Substitutions in a minibinder against a hemerythrin superfamily protein

The target is a hemerythrin superfamily protein from Nocardioidaceae.

Target sequence: MTATKNVVQMLTDQHRHIEKLFDEVQTTAGEARARAFAELRRMLSVHEAAEEIVTHPNVTRYGGGDVVEARQEEEHEAKELLSSLDGMDTTSPDFETGIARLRGMVTEHARNEEEQEFPLLLAEAGPAELEKMAAALKAAEQIAPTHPHPAVGESAVLNAAVGPLAGLVDKVRDAARSAMH

Starting binder, 68 residues: SKEEDKLTAALYRKVIIQLAIYFGIGDPEGAKFAYETTIKKLREIGSKDAKEAIKRIEKLYEELKKEQ

This is the structural model for those sequences.
């Protein structure tokens, strides 16, 4: 008999998957490394969506705003480093140094979430709320890799996004309804 | 500024997704929290784009509430 996985276990599994992807990047070379790094980037984006859409809002609701702020600073620093790696040749010594540093930052961040954010979710959320968080997480996972940020700047950027946005809302809502089943 | 515009776009996209998710799973309280939090942040930015984003978010929020 196997217990149903809750949202905290789902988030923890994302952390372990990201760890395995770092292993793959650091133990492969050439095309295999480039593919592993692309997948690592994708999973980091998926996990960021989970943090922003599910984890952080609920921890804040339960009184952990200072814990969330600390995690968001960590996320900002990691994103800056990841951005600097995106343009690098994955075979270069600079990439190898940068990926090792990024792994250290992401690993510590994941540990802080597991020690400081996830316990608040478990302590404060009832079973129905945990189920809703798990559904929201599943929905966020389905949409995060396919929805890039709109271009920044002028009002025309917001207007250009309205048409695609209407379709996005319907698609995301349908995914969320499916995740409830 | 360019930094303010980047933040506005990120907040706008994030809340649209949050509203769609939380209403889709039948959690209007989660939607309300995301909505109110985002509106406060956009008001603090106060730029032309942030004010336009607020109007669009308010319209979407009311539309999704009616569909509940």
């Amino acid at each position: 008999m196997t217990a149903t996985k809750n949202v905290v276990q789902m988030l923890t599994d994302q952390h372990r998957h990201i760890e395995k992807l770092f292993d793959e990047v650091q133990t492969t070379a050439g095309e295999a490394r480039a593919r592993a790094f692309a997948e690592l980037r994708r999973m980091l984006s998926v996990h960021e969506a989970a943090e922003e859409i599910v984890t952080h809002p609920n921890v804040t609701r339960y009184g952990g705003g200072d814990v969330v702020e600390a995690r968001q600073e960590e996320e900002h620093e990691a994103k800056e480093l990841l951005s600097s790696l995106d343009g690098m040749d994955t075979t270069s010594p600079d990439f190898e140094t940068g990926i090792a540093r990024l792994r250290g930052m992401v690993t510590e961040h994941a540990r802080n979430e597991e020690e400081q954010e996830f316990p608040l979710l478990l302590a404060e959320a009832g079973p129905a709320e945990l189920e809703k968080m798990a559904a929201a997480l599943k929905a966020a996972e389905q949409i995060a890799p396919t929805h890039p940020h709109p271009a920044v700047g002028e009002s025309a950027v917001l207007n250009a996004a309205v048409g695609p946005l209407a379709g996005l809302v319907d698609k995301v809502r349908d995914a969320a309804r499916s995740a409830m089943h | 500024s360019k930094e303010e515009d980047k933040l506005t776009a990120a907040l706008y996209r994030k809340v649209i997704i949050q509203l769609a998710i939380y209403f889709g799973i039948g959690d209007p309280e989660g939607a309300k929290f995301a909505y109110e939090t985002t509106i406060k942040k956009l008001r603090e930015i106060g730029s032309k784009d942030a004010k336009e984003a607020i109007k669009r978010i308010e319209k979407l929020y009311e539309e999704l509430k009616k569909e509940q």

Nothing here is measured in the lab: every structure and every effect on binding is a computed prediction.

1. The first candidate makes the substitution Y12L in the starting binder, which is the template, the best design so far. Tyr12, in the binder's first helix, rests against target Leu158 and Leu165. The Y12L binder should bind about as avidly as the template. Leu12 meets target Ala160 instead, and binder Asp49 loses its hold on target Ser155 and Leu158. Another hydrophobic side chain seems acceptable here, but the template keeps its tyrosine.

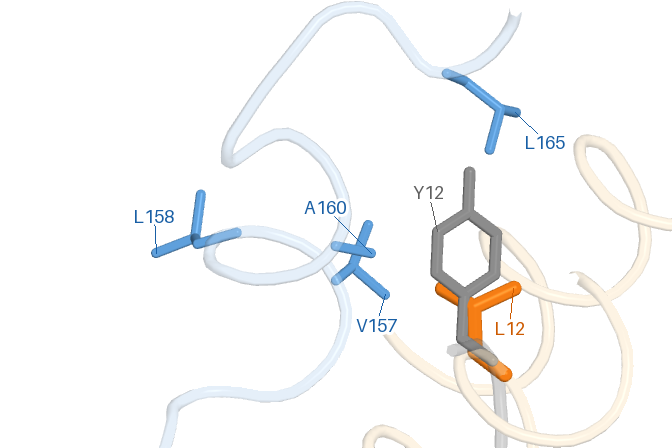
Y12L beside target Val157, Leu158, Ala160 and Leu165, with the old side chain gray, the new one orange and target residues blue, as in all close-ups. Each close-up shows one of several predicted models, with close polar atoms joined by dashes; some don't hold up in repeat predictions, and the text doesn't count them.

2. Y22F+G24E changes two positions in the first helix. Tyr22 hydrogen-bonds to the backbone of target Ile53 and lies against Ala136, while Gly24 only grazes target Arg173, Ala176 and Arg177. The predicted outlook for binding is positive, and this candidate becomes the template. Glu24 lies along all three of those residues and forms salt bridges with both arginines. Phe22 gives up the hydrogen bond and makes only light contact, while binder Gln18 moves its own hydrogen bond from the backbone of target Glu52 to that of Ile53. An acid between two arginines is an appealing explanation, though the substitutions arrive together and cannot be credited separately.

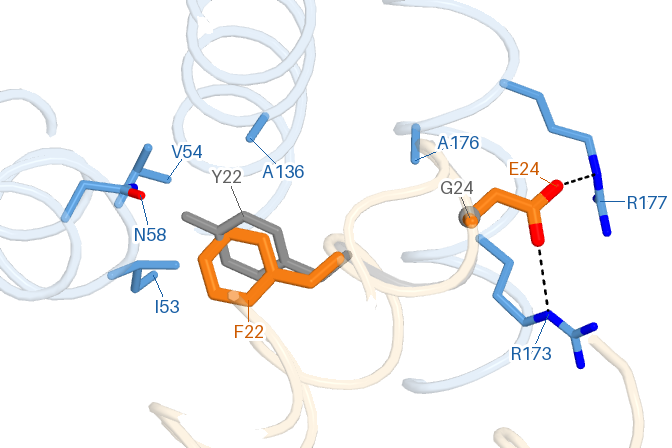
Y22F+G24E with target Ile53, Val54, Asn58, Ala136, Arg173, Ala176 and Arg177.

3. D49N removes a charge from the third helix, where Asp49 now just brushes target Ser155 and Leu158. By the model's reckoning, the variant is about as good a binder as the template. Asn49 settles against target Val157. With no salt bridge to lose, the charge probably contributes little, and the template is unchanged.

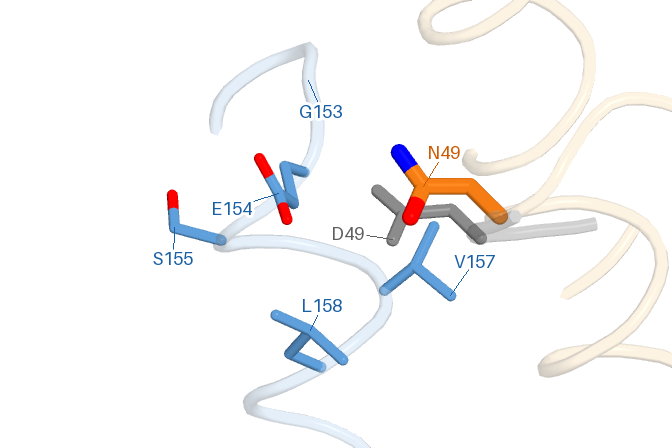
D49N near target Gly153, Glu154, Ser155, Val157 and Leu158.

4. E67Y falls near the end of the third helix, where Glu67 forms a salt bridge with target Arg173. Given this substitution, the variant is expected to fall far short of the template in binding. Tyr67 finds no lasting contact with the target. Tyrosine can stack on arginine, but it does not do so here, and the lost charge pair is the likely cost. Glu67 stays.

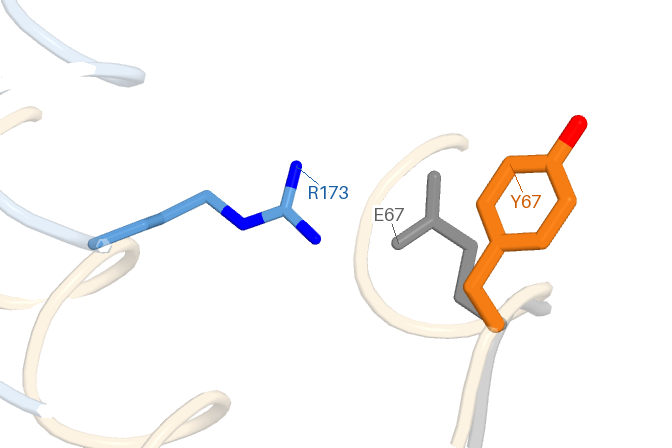
E67Y and target Arg173.

5. E24F+E67N replaces both binder glutamates that pair with target Arg173; Glu24 also pairs with Arg177 and touches Ala176. The predicted effect on binding is strongly unfavorable. Phe24 leans on Arg173 alone, Asn67 has no steady partner, and binder Leu60 comes away from target Val169. Leaving the arginines without their acids probably explains the drop, though this candidate cannot divide the blame. It is set aside.

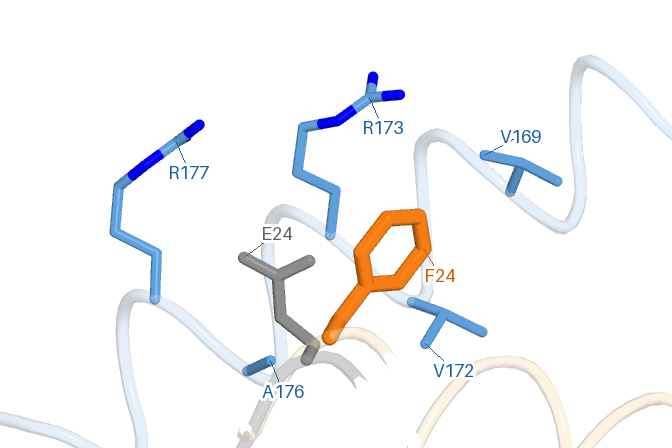
E24F with target Val169, Val172, Arg173, Ala176 and Arg177.

6. E24Q keeps the shape of Glu24 but removes the charge it presents to target Arg173 and Arg177. The E24Q binder should bind far less avidly than the template. Gln24 still lies along Arg173, Ala176 and Arg177, and even hydrogen-bonds to Arg177, but the salt bridges are gone. With the packing so similar, I infer that the negative charge itself matters, and that a neutral hydrogen bond cannot replace it. The template keeps Glu24.

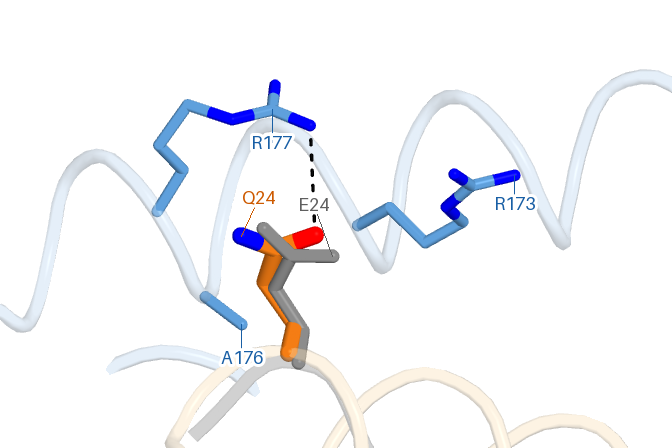
E24Q with target Arg173, Ala176 and Arg177.

7. A20G+R56E alters the first and third helices. Ala20 sits against target Val169 and Val172, and Arg56 against target Ala161. The predicted outlook for binding is roughly neutral. Gly20 only skims target Val172 and Arg173, and Glu56 makes no persistent contact. Neither original contact seems essential, although glycine generally makes a helix less stable. Neither substitution is carried forward.

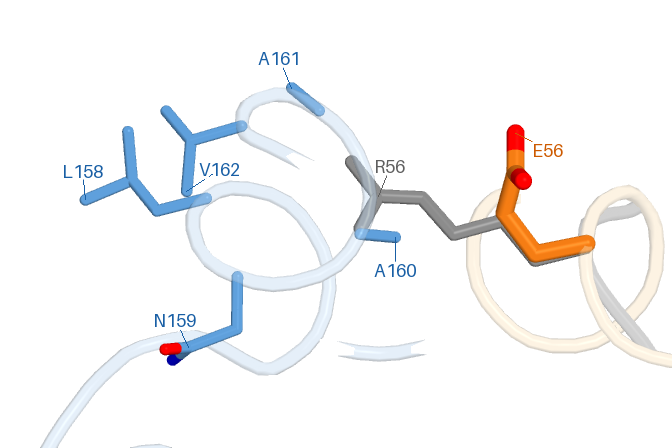
R56E near target Leu158, Asn159, Ala160, Ala161 and Val162.

8. I16T+I25V shortens two side chains in the first helix. Ile16 hardly reaches target Leu168 and Val169, while Ile25 contacts target Lys132, Ala136 and Met180. By the model's reckoning, this variant is a stronger binder, and it becomes the template. Thr16 touches target Leu165, Val25 nestles against target Ala135, Ala136 and Met180, and binder Phe22 now packs against target Val54. Smaller side chains may let the helix seat more closely on this alanine-rich surface, but either substitution could be responsible.

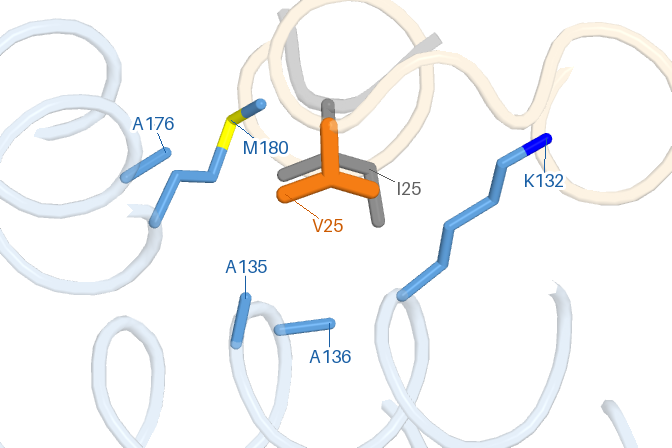
I25V with target Lys132, Ala135, Ala136, Ala176 and Met180.

9. K6L lies early in the first helix, where Lys6 touches target Ala151. The variant is expected to roughly equal the template in binding. Leu6 contacts target Leu158 instead. One peripheral contact seems simply to replace another, and Lys6 is retained.

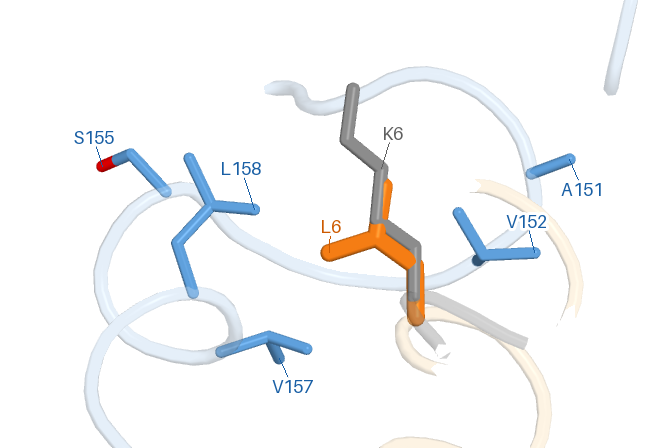
K6L near target Ala151, Val152, Ser155, Val157 and Leu158.

10. D5F+K14W puts two aromatic residues into the first helix. Asp5 has no regular contact with the target, while Lys14 forms a salt bridge with target Glu52. The modelled effect on binding is strongly unfavorable. Phe5 finds no partner, and Trp14 lies on target Ala49 and Ile53 in place of the salt bridge. Nearby, binder Ile21 loses target Ala140 and binder Phe22 loses target Val54. I suspect the lost charge pair and the bulk of the tryptophan, but Phe5 cannot be excluded. The template stands.

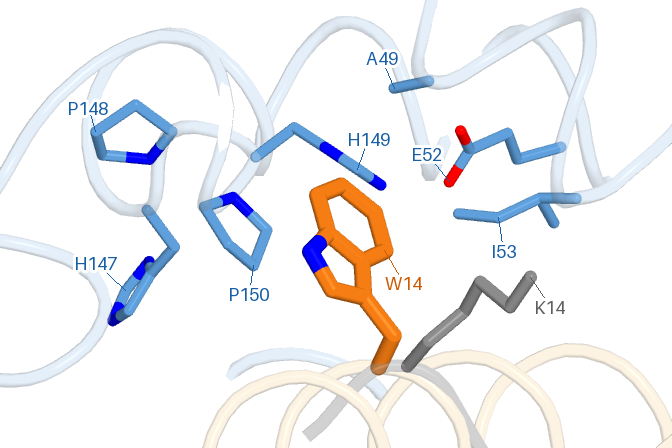
K14W with target Ala49, Glu52, Ile53, His147, Pro148, His149 and Pro150.

11. V25Y+F33E changes two hydrophobic contacts. Val25 sits on target Ala135, Ala136 and Met180, and Phe33, in the second helix, covers target Pro57, Thr60 and Arg61. This candidate should bind far less avidly than the template, and it is dropped. The model cannot place it on the target with confidence, so there are no new contacts to read. Tyrosine may be too large for the valine's site, and glutamate may be a poor replacement for the ring, but both ideas are conjecture.

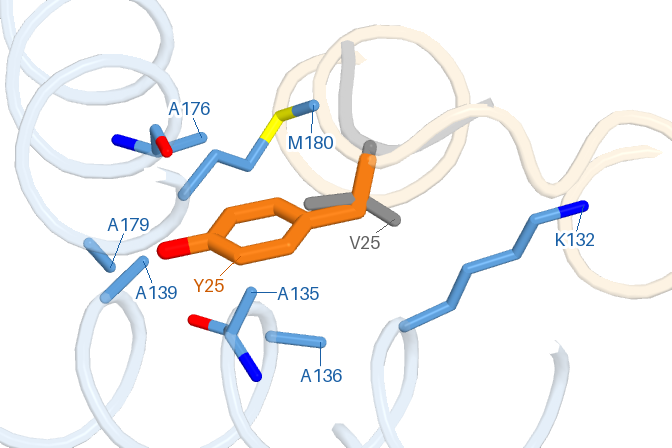
V25Y laid onto the template's pose, with target Lys132, Ala135, Ala136, Ala139, Ala176, Ala179 and Met180.

12. Y12K+F22M exchanges two rings in the first helix for flexible chains. In this template Tyr12 contacts target Val162 and Leu165, and Phe22 contacts target Val54 and Ala136. The predicted outlook for binding is strongly negative. Lys12 only grazes target Leu165, and Met22 only grazes target Ile53. Binder Lys14 also loses its salt bridge, and binder Gln18 shifts its hydrogen bond back to the backbone of target Glu52. Poorer hydrophobic packing at either site could be the cause, and both rings stay.

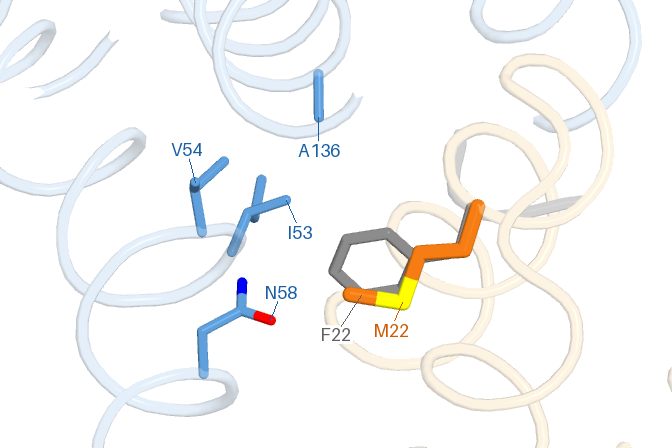
F22M with target Ile53, Val54, Asn58 and Ala136.

13. D27L sits in the loop after the first helix, where Asp27 now forms a salt bridge with target Arg61. By the model's reckoning, the variant is a stronger binder, and it becomes the template. Leu27 packs against target Glu129, Lys132 and Met133, and binder Val25 gains contact with Lys132. Covering the methionine and the aliphatic stems of the charged residues is apparently worth more than the salt bridge. Removing an acid from the neighborhood of Glu129 may also help.

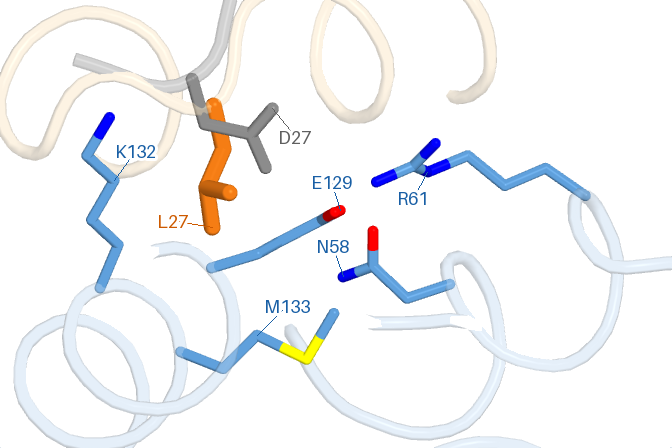
D27L with target Asn58, Arg61, Glu129, Lys132 and Met133.

14. E29Q neutralizes Glu29, a residue of the second helix that scarcely reaches target Arg61. The variant is expected to about match the template in binding. Gln29 makes the same faint contact. The same chemical swap is costly at position 24, which suggests that an acid counts when it actually pairs with an arginine, and little when it is merely nearby. The template is unchanged.

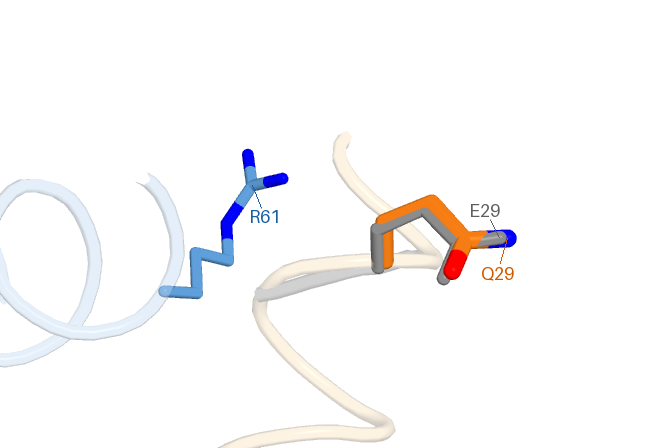
E29Q and target Arg61.

15. F22E+R56V changes the first and third helices. Phe22 rests on target Val54 and Ala136, while Arg56 now lies along target Leu158 and hydrogen-bonds to its backbone. The computed effect on binding is strongly unfavorable, so the template stays. Glu22 touches only target Ile53, Val56 has no stable contact, and binder Ile17 and Gln18 lose their packing and hydrogen bond, respectively, with Ile53. Since an earlier template tolerates losing Arg56 in candidate 7, a charge in the phenylalanine's nonpolar site is the likelier cause, though it is not tested alone.

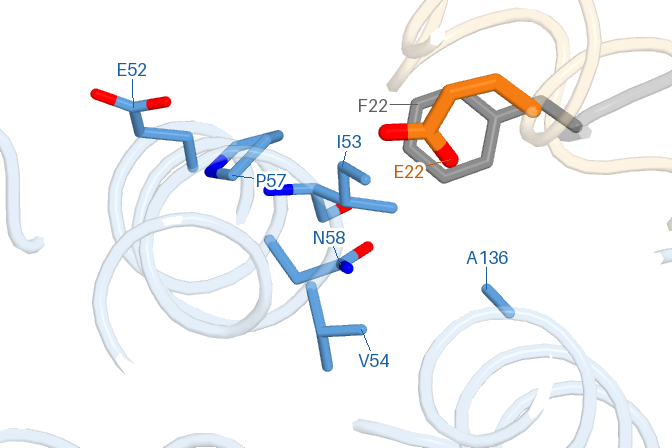
F22E with target Glu52, Ile53, Val54, Pro57, Asn58 and Ala136.

16. A9Y enlarges Ala9, a residue of the first helix in marginal contact with target Glu154. The A9Y binder should bind about as avidly as the template. Tyr9 reaches target Pro150, Ala156 and Leu165, and binder Asp49 picks up target Ser155. The contacts do not explain why this added packing brings no clear gain, and the substitution is not kept.

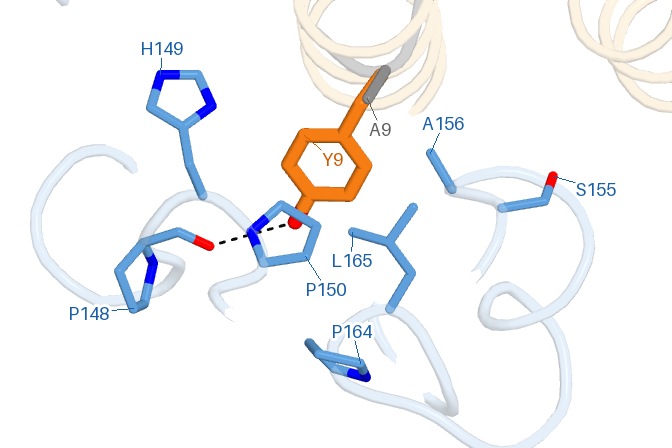
A9Y with target Pro148, His149, Pro150, Ser155, Ala156, Pro164 and Leu165.

The best design overall is candidate 13, which carries I16T+Y22F+G24E+I25V+D27L. It is predicted to bind far better than the starting binder, and its interface is modelled with confidence.

Final sequence: SKEEDKLTAALYRKVTIQLAIFFEVGLPEGAKFAYETTIKKLREIGSKDAKEAIKRIEKLYEELKKEQ

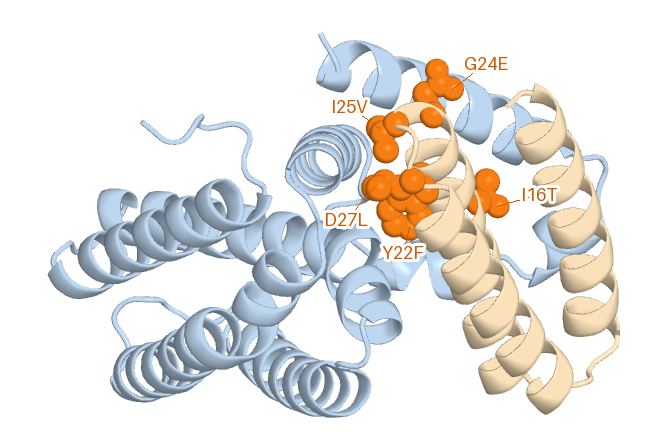
The whole final complex, with the target pale blue, the binder pale orange and the side chains that differ from the start as orange spheres.

The predictions favor a binder whose first helix lays hydrophobic side chains into the target's helical surface. Binder Ile17 and Ile21 form the center, between them covering target Ile53, Ala136, Ala139, Ala140, Ile143, Leu168 and Val172, although neither is varied here. Around them, the favored design has phenylalanine at 22 against target Val54, a compact valine at 25 against target Ala135, Ala136 and Met180, and phenylalanine at 33 over target Pro57, Thr60 and Arg61. It also has threonine at 16 and accepts tyrosine or leucine at 12. These preferences come mostly from paired substitutions, whereas leucine at 27, against target Lys132 and Met133, improves predicted binding on its own.

The clearest electrostatic preference is for binder glutamates at 24 and 67, both facing target Arg173, with Glu24 also engaging Arg177. Binder Lys14 opposite target Glu52 looks worth keeping too, on less direct evidence. The predictions argue against removing those charges and, more tentatively, against bulk at 25, a charge at 12, 22 or 33, and a flexible chain at 22. The substitutions tried at binder positions 6, 9, 29 and 49 make little predicted difference, even where they add contact with the target.